The nanobody covers one face of the DUF1287 domain-containing protein from an unclassified Mesorhizobium. The face mixes two characters: acidic loops carrying Asp and Glu, with an Arg among them, and a greasier patch of Phe, Val and Pro that ends in another Arg. A binder here has to answer charge on one side and offer nonpolar or aromatic surface on the other.

Target: MRTSTTAGCPISPCSSNGGGASLAVSDDPADYQPGDLVTQMLPGNLTHIAIVSTNRSTEAPERPLVIHNIGRGAREEDTLFVFRRTGHFRFAPA

Starting nanobody: QVQLVESGGGLVQAEGSLRLSCLVSGDVEYWMLMGWYRQAPGKQREFVARIYDSGNTYYADSVRGRFTISKDNSKKTLYLQMGSLQPEDTAVYYCRLKDYSDYWGQGTQVTVSS

In silico complex, binder last:
């Protein structure tokens, strides 16, 4: 059972502004790289943000897992293609 | 409610071909993750093929080059073209759609005789 938070968008990806690049919201798992930020629409029109992980799905190795906090601490899950993606952002390395 | 109904299974001789269809009925918000799985007698269900909305396809090593997954969004139908069939391909084949929920079809039997 999945849980979601109603905390909304905590950072600038909701406005597609800041020091990163806004990328196409792709339907190809290969277009997502570790460290990318993805915004998603959860059931009930709840927006949240996730970070693309270096770890990959065991079920589908072409998909990266995502790291997100939906009110129960940081979770690493295979949900990149489960929830509708609404934004995709990549920031330059520090 | 979403339902997946497979068809096209049957008995075929080795080296033969079959085309499986999976009709999706109901109101699906988007078609991002669809695929085929199979379960042979006495074995765990295994991945066969997957297609993304981008059109990118992925296959299990055991079927790559012999099977082709495709979909027709206008007909709400997922296909699996199976060629060069071997007895080890004998299994119940299942259609899967992953949305907010995880939907599976009832399965269609494919039997490959030697």
């Amino acid at each position: 059972m999945r849980t979601s938070t109603t905390a909304g968008c905590p950072i600038s990806p909701c406005s597609s502004n800041g020091g990163g690049a806004s990328l196409a919201v792709s339907d190809d798992p290969a277009d997502y790289q570790p460290g990318d930020l993805v915004t998603q629409m959860l059931p009930g029109n709840l927006t949240h943000i996730a970070i693309v992980s270096t770890n990959r799905s065991t079920e589908a190795p072409e998909r990266p897992l995502v790291i997100h906090n939906i009110g129960r601490g940081a979770r690493e899950e295979d949900t990149l293609f489960v929830f509708r993606r609404t934004g995709h952002f990549r920031f330059a390395p520090a | 409610q979403v339902q997946l109904v497979e068809s096209g299974g049957g008995l075929v001789q080795a080296e033969g071909s079959l085309r499986l269809s999976c009709l999706v009925s109901g109101d699906v918000e988007y078609w991002m993750l669809m695929g085929w799985y199979r379960q042979a007698p006495g074995k765990q269900r295994e991945f066969v093929a997957r297609i993304y909305d981008s059109g990118n396809t992925y296959y299990a090593d055991s079927v790559r080059g012999r099977f082709t997954i495709s979909k027709d969004n206008s007909k709400k139908t997922l296909y699996l073209q199976m060629g060069s069939l071997q007895p080890e391909d004998t299994a119940v084949y299942y259609c899967r759609l992953k949305d907010y929920s995880d939907y599976w079809g009832q399965g269609t039997q494919v039997t490959v005789s030697s």

Every structure and every verdict on binding below is a computed prediction, not a measurement. Residue numbers simply count along each chain as shown, not by an antibody scheme.

In the starting model, CDR2 handles most of the acidic side. Binder Arg50 forms a salt bridge with target Glu62, Tyr52 reaches target Pro29, Glu62, Arg63 and Phe81, and Ser54 sits on target Asp27 and Asp28. In CDR3, binder Arg96 pairs with target Glu59, while Lys98 and Tyr100 lie on the nonpolar patch. CDR1 adds Tyr30, Met32 and Leu33 around target Arg84, Phe81 and Arg63. This design is the first reference; each mutant is compared with the reference of the moment.

### Mutant 1: L33S

The binder is altered by L33S in CDR1, and its predicted grip on the target is much looser. The reference stays. Leu33 rests against target Arg63 and Phe81. The model finds no settled placement for Ser33, so its contacts can't be read. A likely reason is that a small polar side chain replaces a nonpolar one beside an aromatic ring.

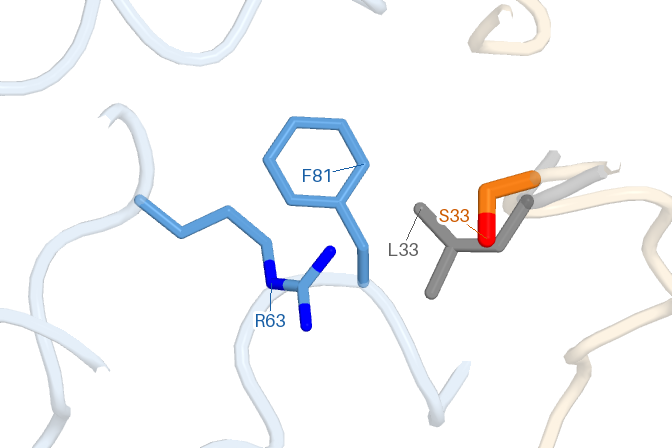
L33S in close-up, laid onto the earlier design's pose, with the old side chain in gray, the new one in orange and target Arg63 and Phe81 in blue. The close-ups each come from a single predicted structure, whose polar contacts are dashed; the text follows the consensus of the predictions, so the two can differ.

### Mutant 2: R50T

R50T, binder against the target: a predicted regression from the reference, which is kept. Arg50, in CDR2, packs against target Ala60 and forms a salt bridge with target Glu62, despite having the like charge of target Arg63 close by. The pose of the Thr version is uncertain, but Thr carries no charge, so it can't replace that salt bridge. That probably accounts for the loss.

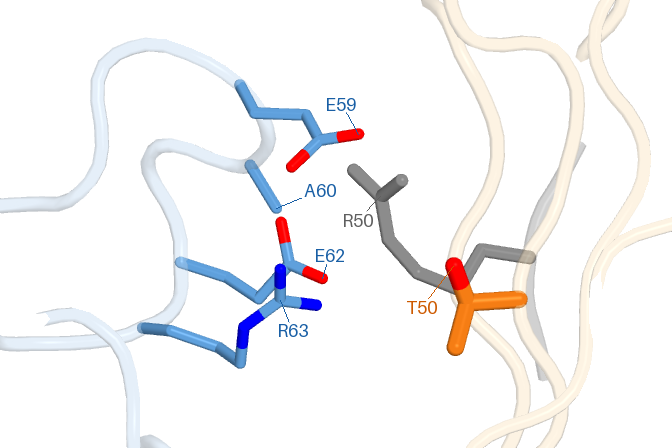
R50T in close-up, with target Glu59, Ala60, Glu62 and Arg63.

### Mutant 3: Y30D and Y52S

With Y30D and Y52S made together, affinity for the target will probably drop a lot, so neither substitution is carried forward. Tyr30 (CDR1) packs on target Arg84 and hydrogen-bonds to its backbone. Tyr52 (CDR2) packs on target Pro29, Glu62, Arg63 and Phe81, with hydrogen bonds to Glu62 and Arg63. No reliable new contacts emerge for either replacement. Losing two aromatic side chains at once plausibly hurts, but this mutant can't say which loss matters more.

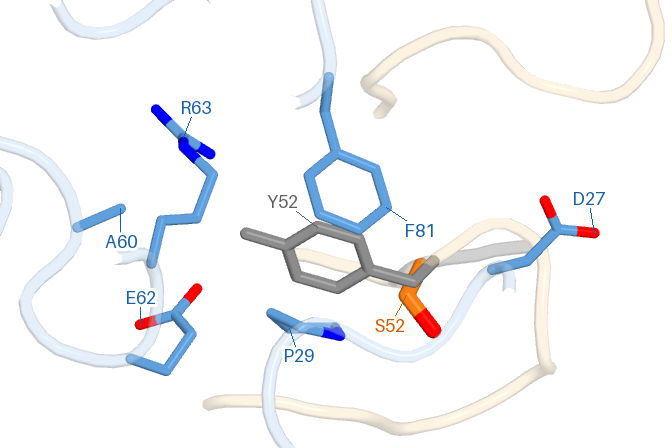
Y52S in close-up, laid onto the earlier design's pose, with target residues including Pro29, Glu62, Arg63 and Phe81.

### Mutant 4: R50W and D99L

Given R50W and D99L, the mutant is expected to fall far short of the reference, which stands. Arg50 still has its salt bridge to target Glu62 to lose, and Trp, though large, is uncharged. Asp99, in CDR3, only grazes target Val82 beforehand. The modelled pose is too unsure to show what Trp50 or Leu99 would touch. The missing charge at 50 is a reasonable suspect, but the two substitutions aren't separated.

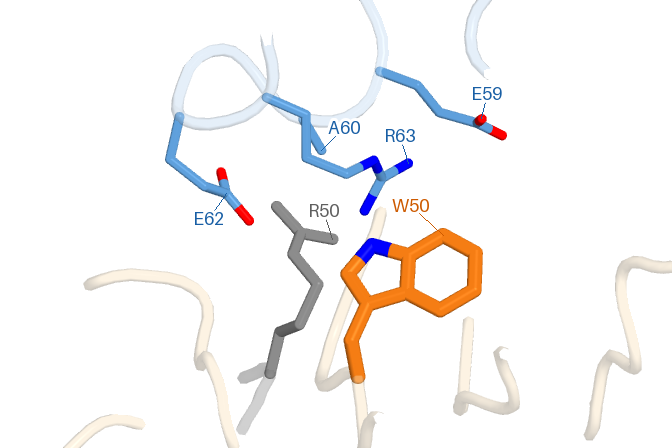
R50W in close-up, with target Glu59, Ala60, Glu62 and Arg63.

### Mutant 5: M32F and L33A

If M32F and L33A are tested together, the mutant should come out ahead of the reference, by prediction. Both substitutions are carried forward. Met32 touches only target Phe81, whereas Phe32 spreads over target Phe81, Val82, Phe83 and Arg84. Ala33 has no steady target contact, so the packing Leu33 had is given up. Elsewhere, binder Tyr30 gains a hydrogen bond to target Arg84, and Tyr52 no longer packs on target Arg63. The broader aromatic contact at 32 may explain the gain, though the pair was only tried together.

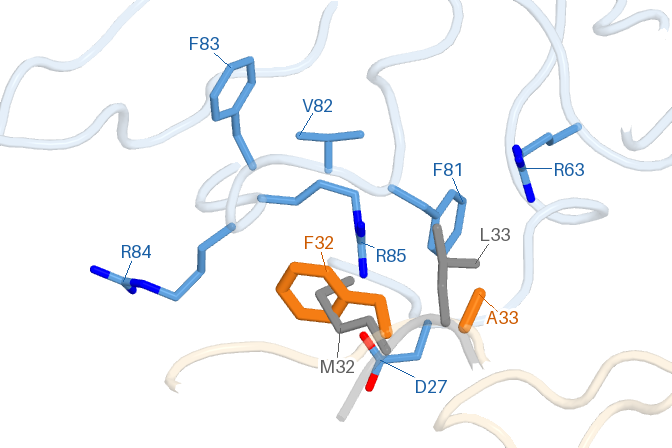
M32F and L33A in close-up, with target residues including Arg63, Phe81, Val82, Phe83 and Arg84.

### Mutant 6: R96Q

The binder is altered by R96Q in CDR3, and the modelled grip is far weaker. The reference keeps Arg96. That Arg forms a salt bridge with target Glu59; Gln96 is neutral and has only marginal contact with the same residue. Contacts also slip elsewhere: binder Phe32 comes off target Arg84, Asp53 stops packing on target Asp27, and Ser54 loses its hydrogen bond to the Asp27 backbone. The likeliest root is the lost charge pairing.

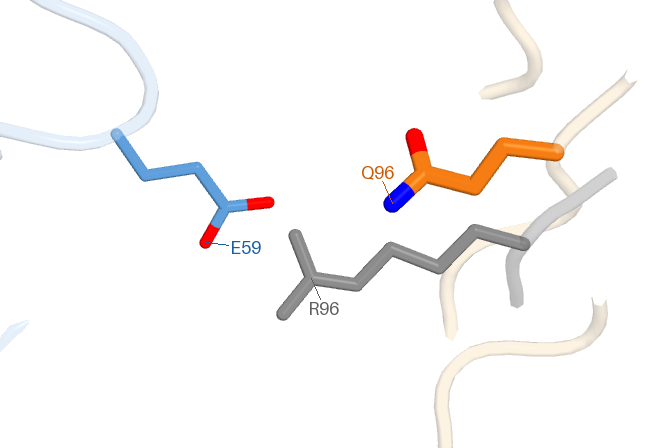
R96Q in close-up, with target Glu59.

### Mutant 7: Y30Q

Y30Q, binder against the target: about level with the reference, by prediction. The substitution isn't adopted, so Tyr30 stays. Tyr30 both packs on target Arg84 and hydrogen-bonds to it; Gln30 keeps the packing and drops the hydrogen bond. The inference is that this hydrogen bond contributes little here, and that a polar, uncharged side chain can do the job as well as Tyr.

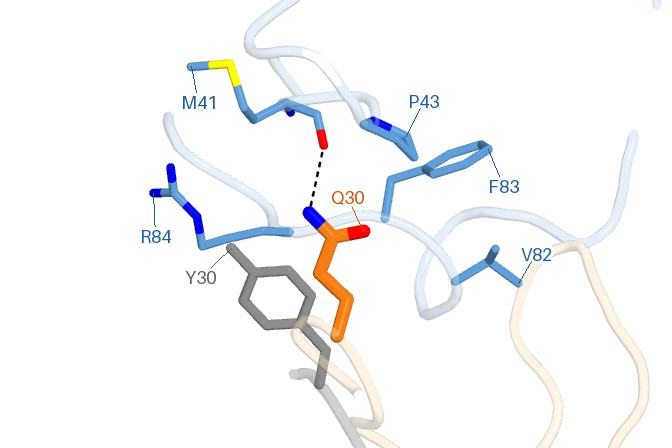
Y30Q in close-up, with target residues including Val82, Phe83 and Arg84.

### Mutant 8: S54P

With S54P in CDR2, affinity for the target will probably fall sharply, and Ser54 is retained. Ser54 hydrogen-bonds to the backbone of target Asp27 and packs on target Asp27 and Asp28. Pro54 still packs on Asp27 but loses the rest; its side chain has no group to hydrogen-bond with, which is a probable cause. Binder Tyr52 does regain packing on target Arg63, while Tyr30 loses its hydrogen bond to target Arg84 and Phe32 its contact with target Phe83.

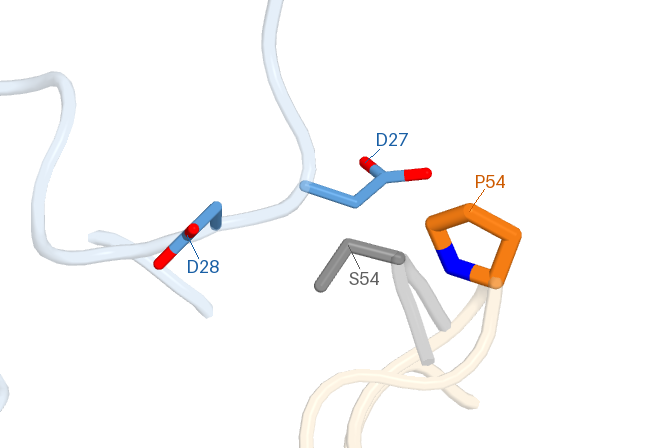
S54P in close-up, with target Asp27 and Asp28.

### Mutant 9: F32N and S54R

Given F32N and S54R, the mutant is expected to fall short of the reference, so both positions revert. Phe32 packs across target Phe81, Val82, Phe83 and Arg84; Asn32 swaps that for a hydrogen bond to the Phe81 backbone. Arg54 packs on target Asp27 but lacks the hydrogen bond Ser54 made to its backbone, and the contact with Asp28 goes too. Tyr30 also loses its hydrogen bond to target Arg84. Opposite charge near the Asp pair evidently isn't enough to rescue this combination, but the blame can't be divided between the two.

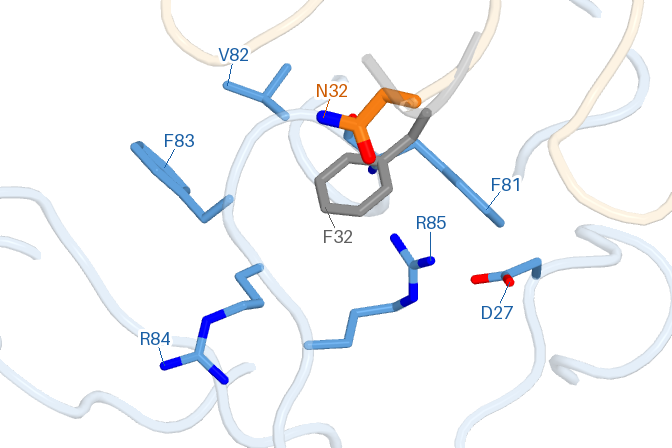
F32N in close-up, with target residues including Asp27, Phe81, Val82, Phe83 and Arg84.

### Mutant 10: R50T and Y100N

If R50T and Y100N are tested together, the mutant should come out far behind the reference, according to the model. Neither is kept. In the current reference, Arg50 hydrogen-bonds to the backbone of target Glu59 as well as forming its salt bridge with target Glu62. Tyr100, in CDR3, packs on target Pro43 and Phe83. The new side chains have no dependable placement. Thr again removes the charge at 50, and Asn removes an aromatic ring from a nonpolar spot; either or both could be responsible.

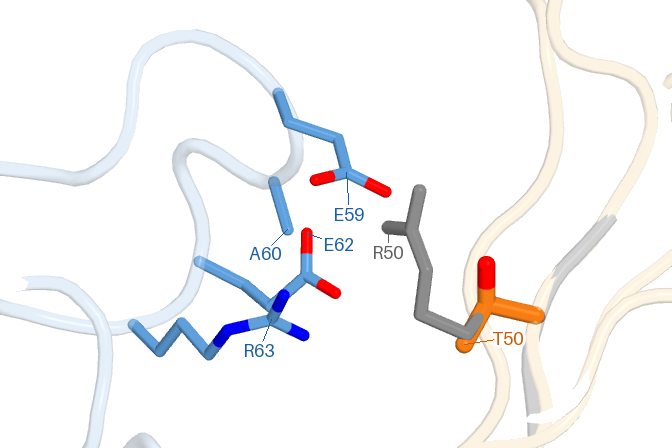
R50T in close-up, laid onto the earlier design's pose, with target Glu59, Ala60, Glu62 and Arg63.

### Mutant 11: R50N

The binder is altered by R50N alone, and its grip is predicted to loosen greatly. Arg50 stays in the reference. Asn is polar but neutral, so the salt bridge with target Glu62 has no substitute. As the prediction gives no trustworthy pose for Asn50, that remains an inference, though it matches what the lone Thr substitution suggests: polarity without charge doesn't seem to suffice at 50.

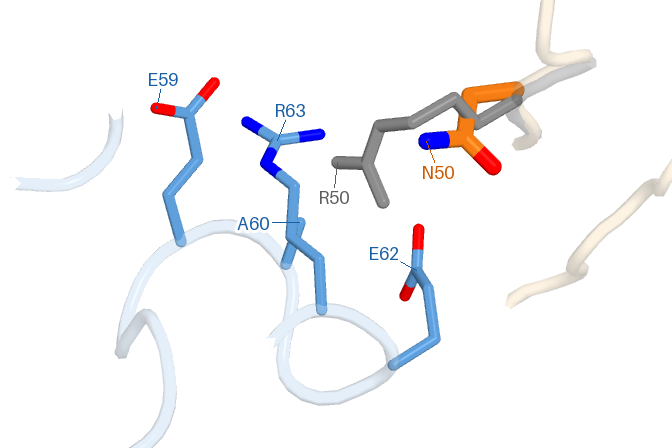
R50N in close-up, laid onto the earlier design's pose, with target Glu59, Ala60, Glu62 and Arg63.

### Mutant 12: D99W

D99W, binder against the target: a predicted improvement on the reference, and Trp99 is carried forward. Asp99 makes only slight contact with target Val82, while Trp99 packs on target Arg84. Its neighbor Tyr100 also gains: a hydrogen bond to the backbone of target Met41, packing on target Leu42, and a hydrogen bond between its own backbone and that of target Val82. A large aromatic side chain probably offers this edge of the patch more surface than a small acid does.

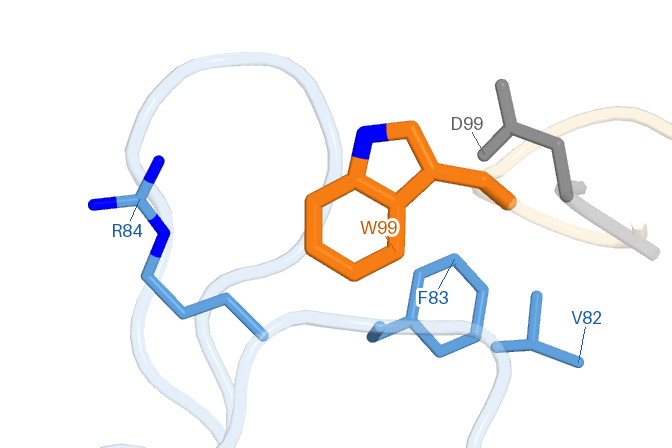
D99W in close-up, with target Val82, Phe83 and Arg84.

### Mutant 13: F32N and N56K

With F32N and N56K together, affinity for the target will probably increase, and both join the reference. Phe32 now packs on target Phe81, Arg84 and Arg85; Asn32 keeps Phe81 and hydrogen-bonds to target Asp27. In CDR2, Asn56 hardly reaches target Asp28, whereas Lys56 packs on it and forms a salt bridge. Tyr30 gives up its packing on target Arg84. The new pairing of opposite charges is a plausible source of the gain, but neither substitution is isolated. F32N also appears in a losing pair, so its effect seems to depend on its surroundings.

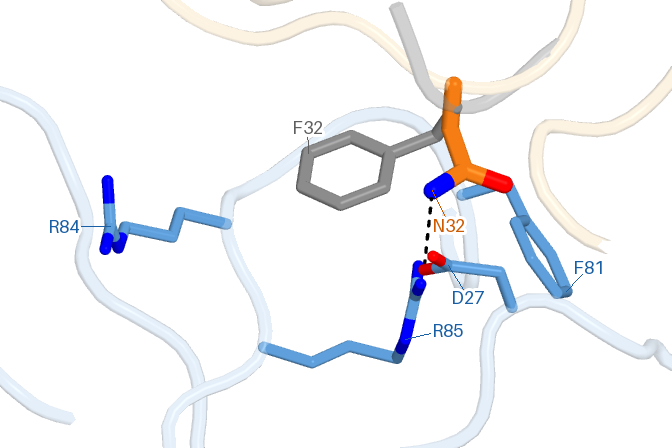
F32N in close-up, with target Asp27, Phe81, Arg84 and Arg85.

### Mutant 14: R96Y and Y100V

Given R96Y and Y100V, the mutant is expected to fall far short of the reference, which is unchanged. Tyr96 still packs on and hydrogen-bonds to target Glu59, but without the salt bridge of Arg96. Tyr100 had hydrogen bonds to the backbones of target Met41 and Arg84, packing on Met41, Leu42, Pro43 and Phe83, and a backbone-to-backbone hydrogen bond with Val82; Val100 retains only Phe83. Binder Trp99 leaves target Val82 and Phe83, and Asn32 loses target Asp27. New packing by Tyr30 on target Phe83 and Arg84, and by Tyr52 on target Arg63, doesn't compensate. Lost charge at 96 and lost aromatic, polar reach at 100 may both contribute.

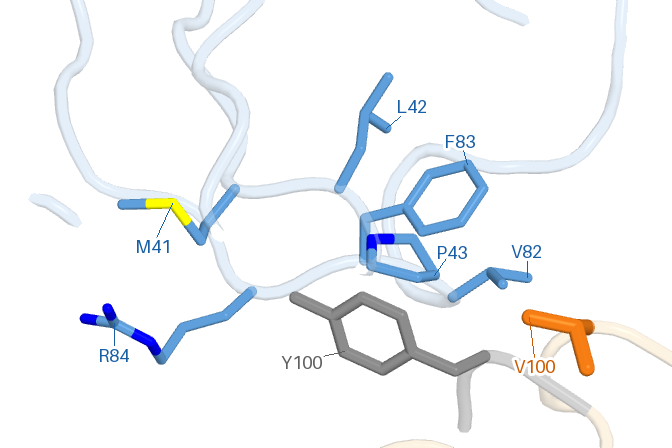
Y100V in close-up, with target residues including Met41, Leu42, Pro43, Val82 and Phe83.

### Mutant 15: R50K and R96H

If R50K and R96H are tested together, the mutant should come out well behind the reference, by prediction. Both Arg residues stay. They form the salt bridges to target Glu62 and Glu59. Lys keeps a positive charge at 50, while His is often neutral, so weaker pairing at 96 is one possible reason. With no firm pose and no separate test, it isn't clear whether Lys50 would be tolerated by itself.

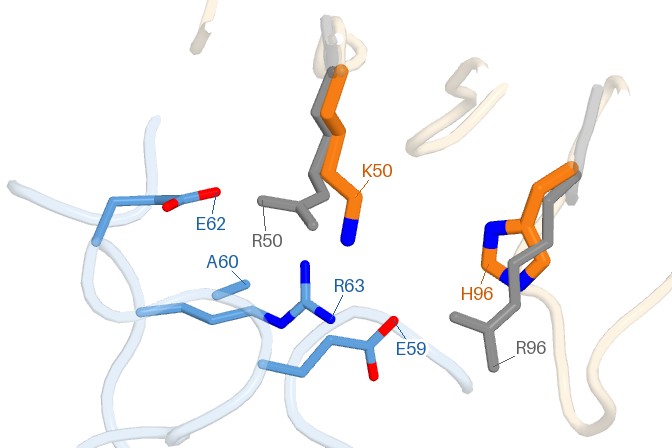
R50K and R96H in close-up, laid onto the earlier design's pose, with target Glu59, Ala60, Glu62 and Arg63.

### Mutant 16: Y52A and S54L

The binder is altered by Y52A and S54L, both in CDR2, and its computed hold on the target weakens severely. Neither is adopted. Tyr52 packs on target Pro29, Glu62 and Phe81 and hydrogen-bonds to Glu62 and Arg63; Ser54 contacts target Asp27 and Asp28. The replacements have no clear modelled position. Both are nonpolar and can't form side-chain hydrogen bonds, which probably matters, though their shares can't be told apart.

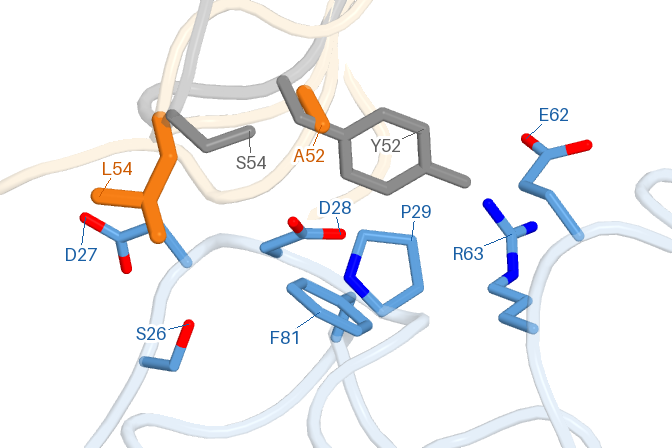
Y52A and S54L in close-up, laid onto the earlier design's pose, with target residues including Asp27, Asp28, Pro29, Glu62 and Phe81.

### Mutant 17: Y52S

Y52S, binder against the target: a large predicted regression from the reference, so Tyr52 remains. This time the substitution stands alone. Ser has a hydroxyl, as Tyr does, but lacks the aromatic ring that packs on target Pro29, Glu62 and Phe81. The new pose is unclear; still, the lost ring is the natural suspect.

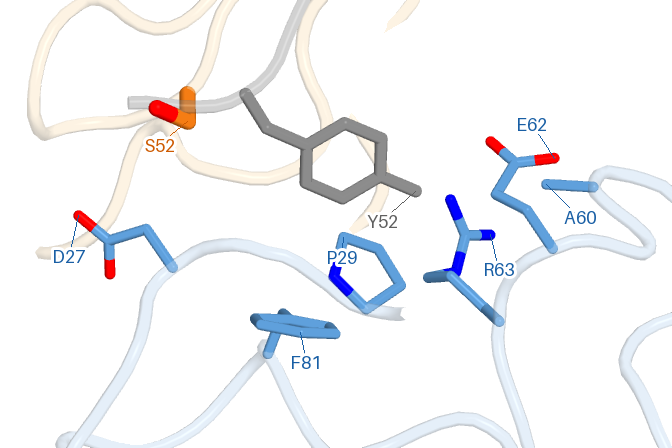
Y52S in close-up, with target residues including Pro29, Glu62, Arg63 and Phe81.

### Mutant 18: N32R and Y100V

With N32R and Y100V, affinity for the target will probably decrease, and the reference holds. Arg32 trades the hydrogen bond with target Asp27 and the packing on Phe81 for a hydrogen bond to the backbone of target Val82. Val100 merely skims target Pro43, Val82 and Phe83. Trp99 again comes off target Val82 and Phe83, and Lys56 stops packing on target Asp28. There are gains: binder Glu29 forms a salt bridge with target Arg84, Lys98 does so with target Glu59, and Tyr52 packs on target Arg63. They don't offset the losses in the prediction. The smaller, nonpolar side chain at 100 may be part of the reason, but the pair is unresolved.

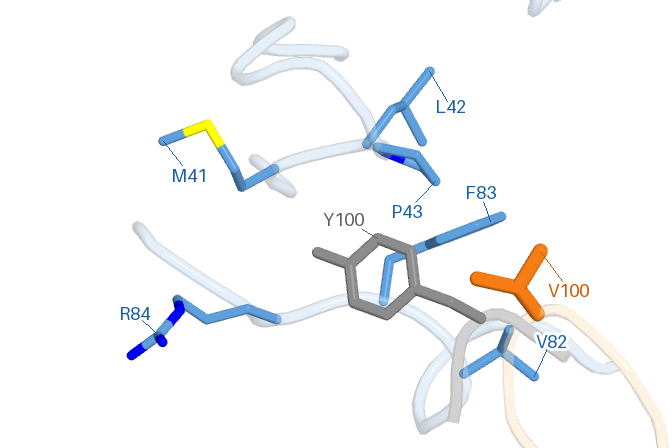
Y100V in close-up, with target residues including Met41, Leu42, Pro43, Val82 and Phe83.

### Mutant 19: W99D

Given W99D, the mutant is expected to fall far short of the reference, and Trp99 stays. Trp99 packs on target Val82, Phe83 and Arg84; Asp99 has only faint contact with Val82. Tyr100 loses its packing on target Met41 and Leu42, and Asn32 its hydrogen bond to target Asp27, while Tyr30 regains packing on target Arg84. Asp is opposite in charge to Arg84, yet that doesn't make up for the lost aromatic surface, which is the probable reason.

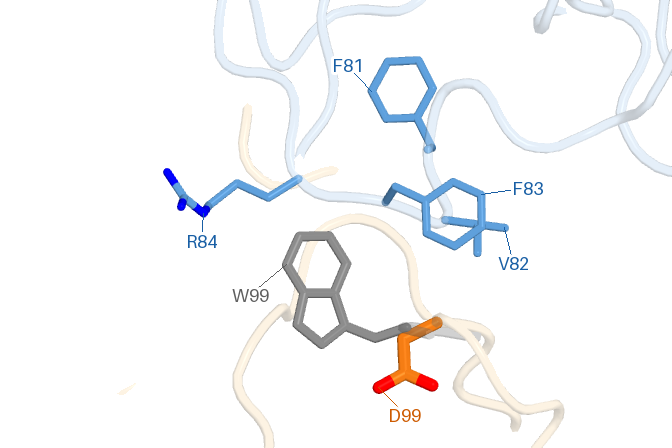
W99D in close-up, with target Phe81, Val82, Phe83 and Arg84.

### Where the design ends up

The overall best is the reference that came out of F32N and N56K. Relative to the start it carries M32N (reached by way of Phe), L33A, N56K and D99W, and it is predicted to bind far better than the starting nanobody.

Final nanobody: QVQLVESGGGLVQAEGSLRLSCLVSGDVEYWNAMGWYRQAPGKQREFVARIYDSGKTYYADSVRGRFTISKDNSKKTLYLQMGSLQPEDTAVYYCRLKWYSDYWGQGTQVTVSS

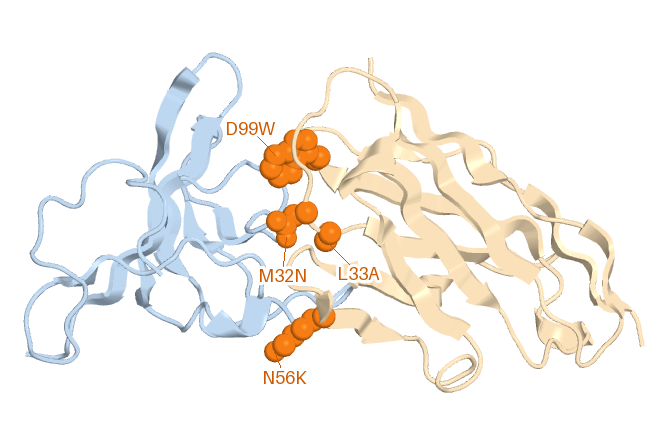
The whole final complex, with the target in pale blue, the binder in pale orange and the side chains that differ from the start as orange spheres.

### What this target wants from a binder

On the acidic side, the predictions favor Arg at binder positions 50 and 96, facing target Glu62 and Glu59. Neutral replacements tried alone, Thr or Asn at 50 and Gln at 96, all lose. Lys at 50 remains an open question, since it was only tried alongside R96H. Lys56 opposite target Asp28 looks favorable too, though it arrived with F32N.

Binder position 52 calls for an aromatic side chain that can also hydrogen-bond: Tyr spans target Pro29, Glu62 and Phe81, and Ser alone costs a great deal. Position 54 favors the small, polar Ser beside target Asp27 and Asp28. Pro alone is much worse, and Arg and Leu appear only in losing pairs.

On the nonpolar side, position 99 favors a broad aromatic such as Trp over target Val82, Phe83 and Arg84; swapping Asp for Trp helps, and swapping back hurts. Tyr100 is probably worth keeping for its mix of packing and hydrogen bonds, but Asn and Val were never tested there alone.

CDR1 is more forgiving in places. Position 30 accepts Tyr or Gln about equally. Position 32 depends on context, with Phe and Asn each part of a winning pair. Position 33 disfavors Ser, while Ala is acceptable at least together with M32F.

What to avoid, on these predictions, is removing positive charge opposite the target's Glu residues, trimming the aromatic side chains at 52 and 99, or giving up the Ser at 54.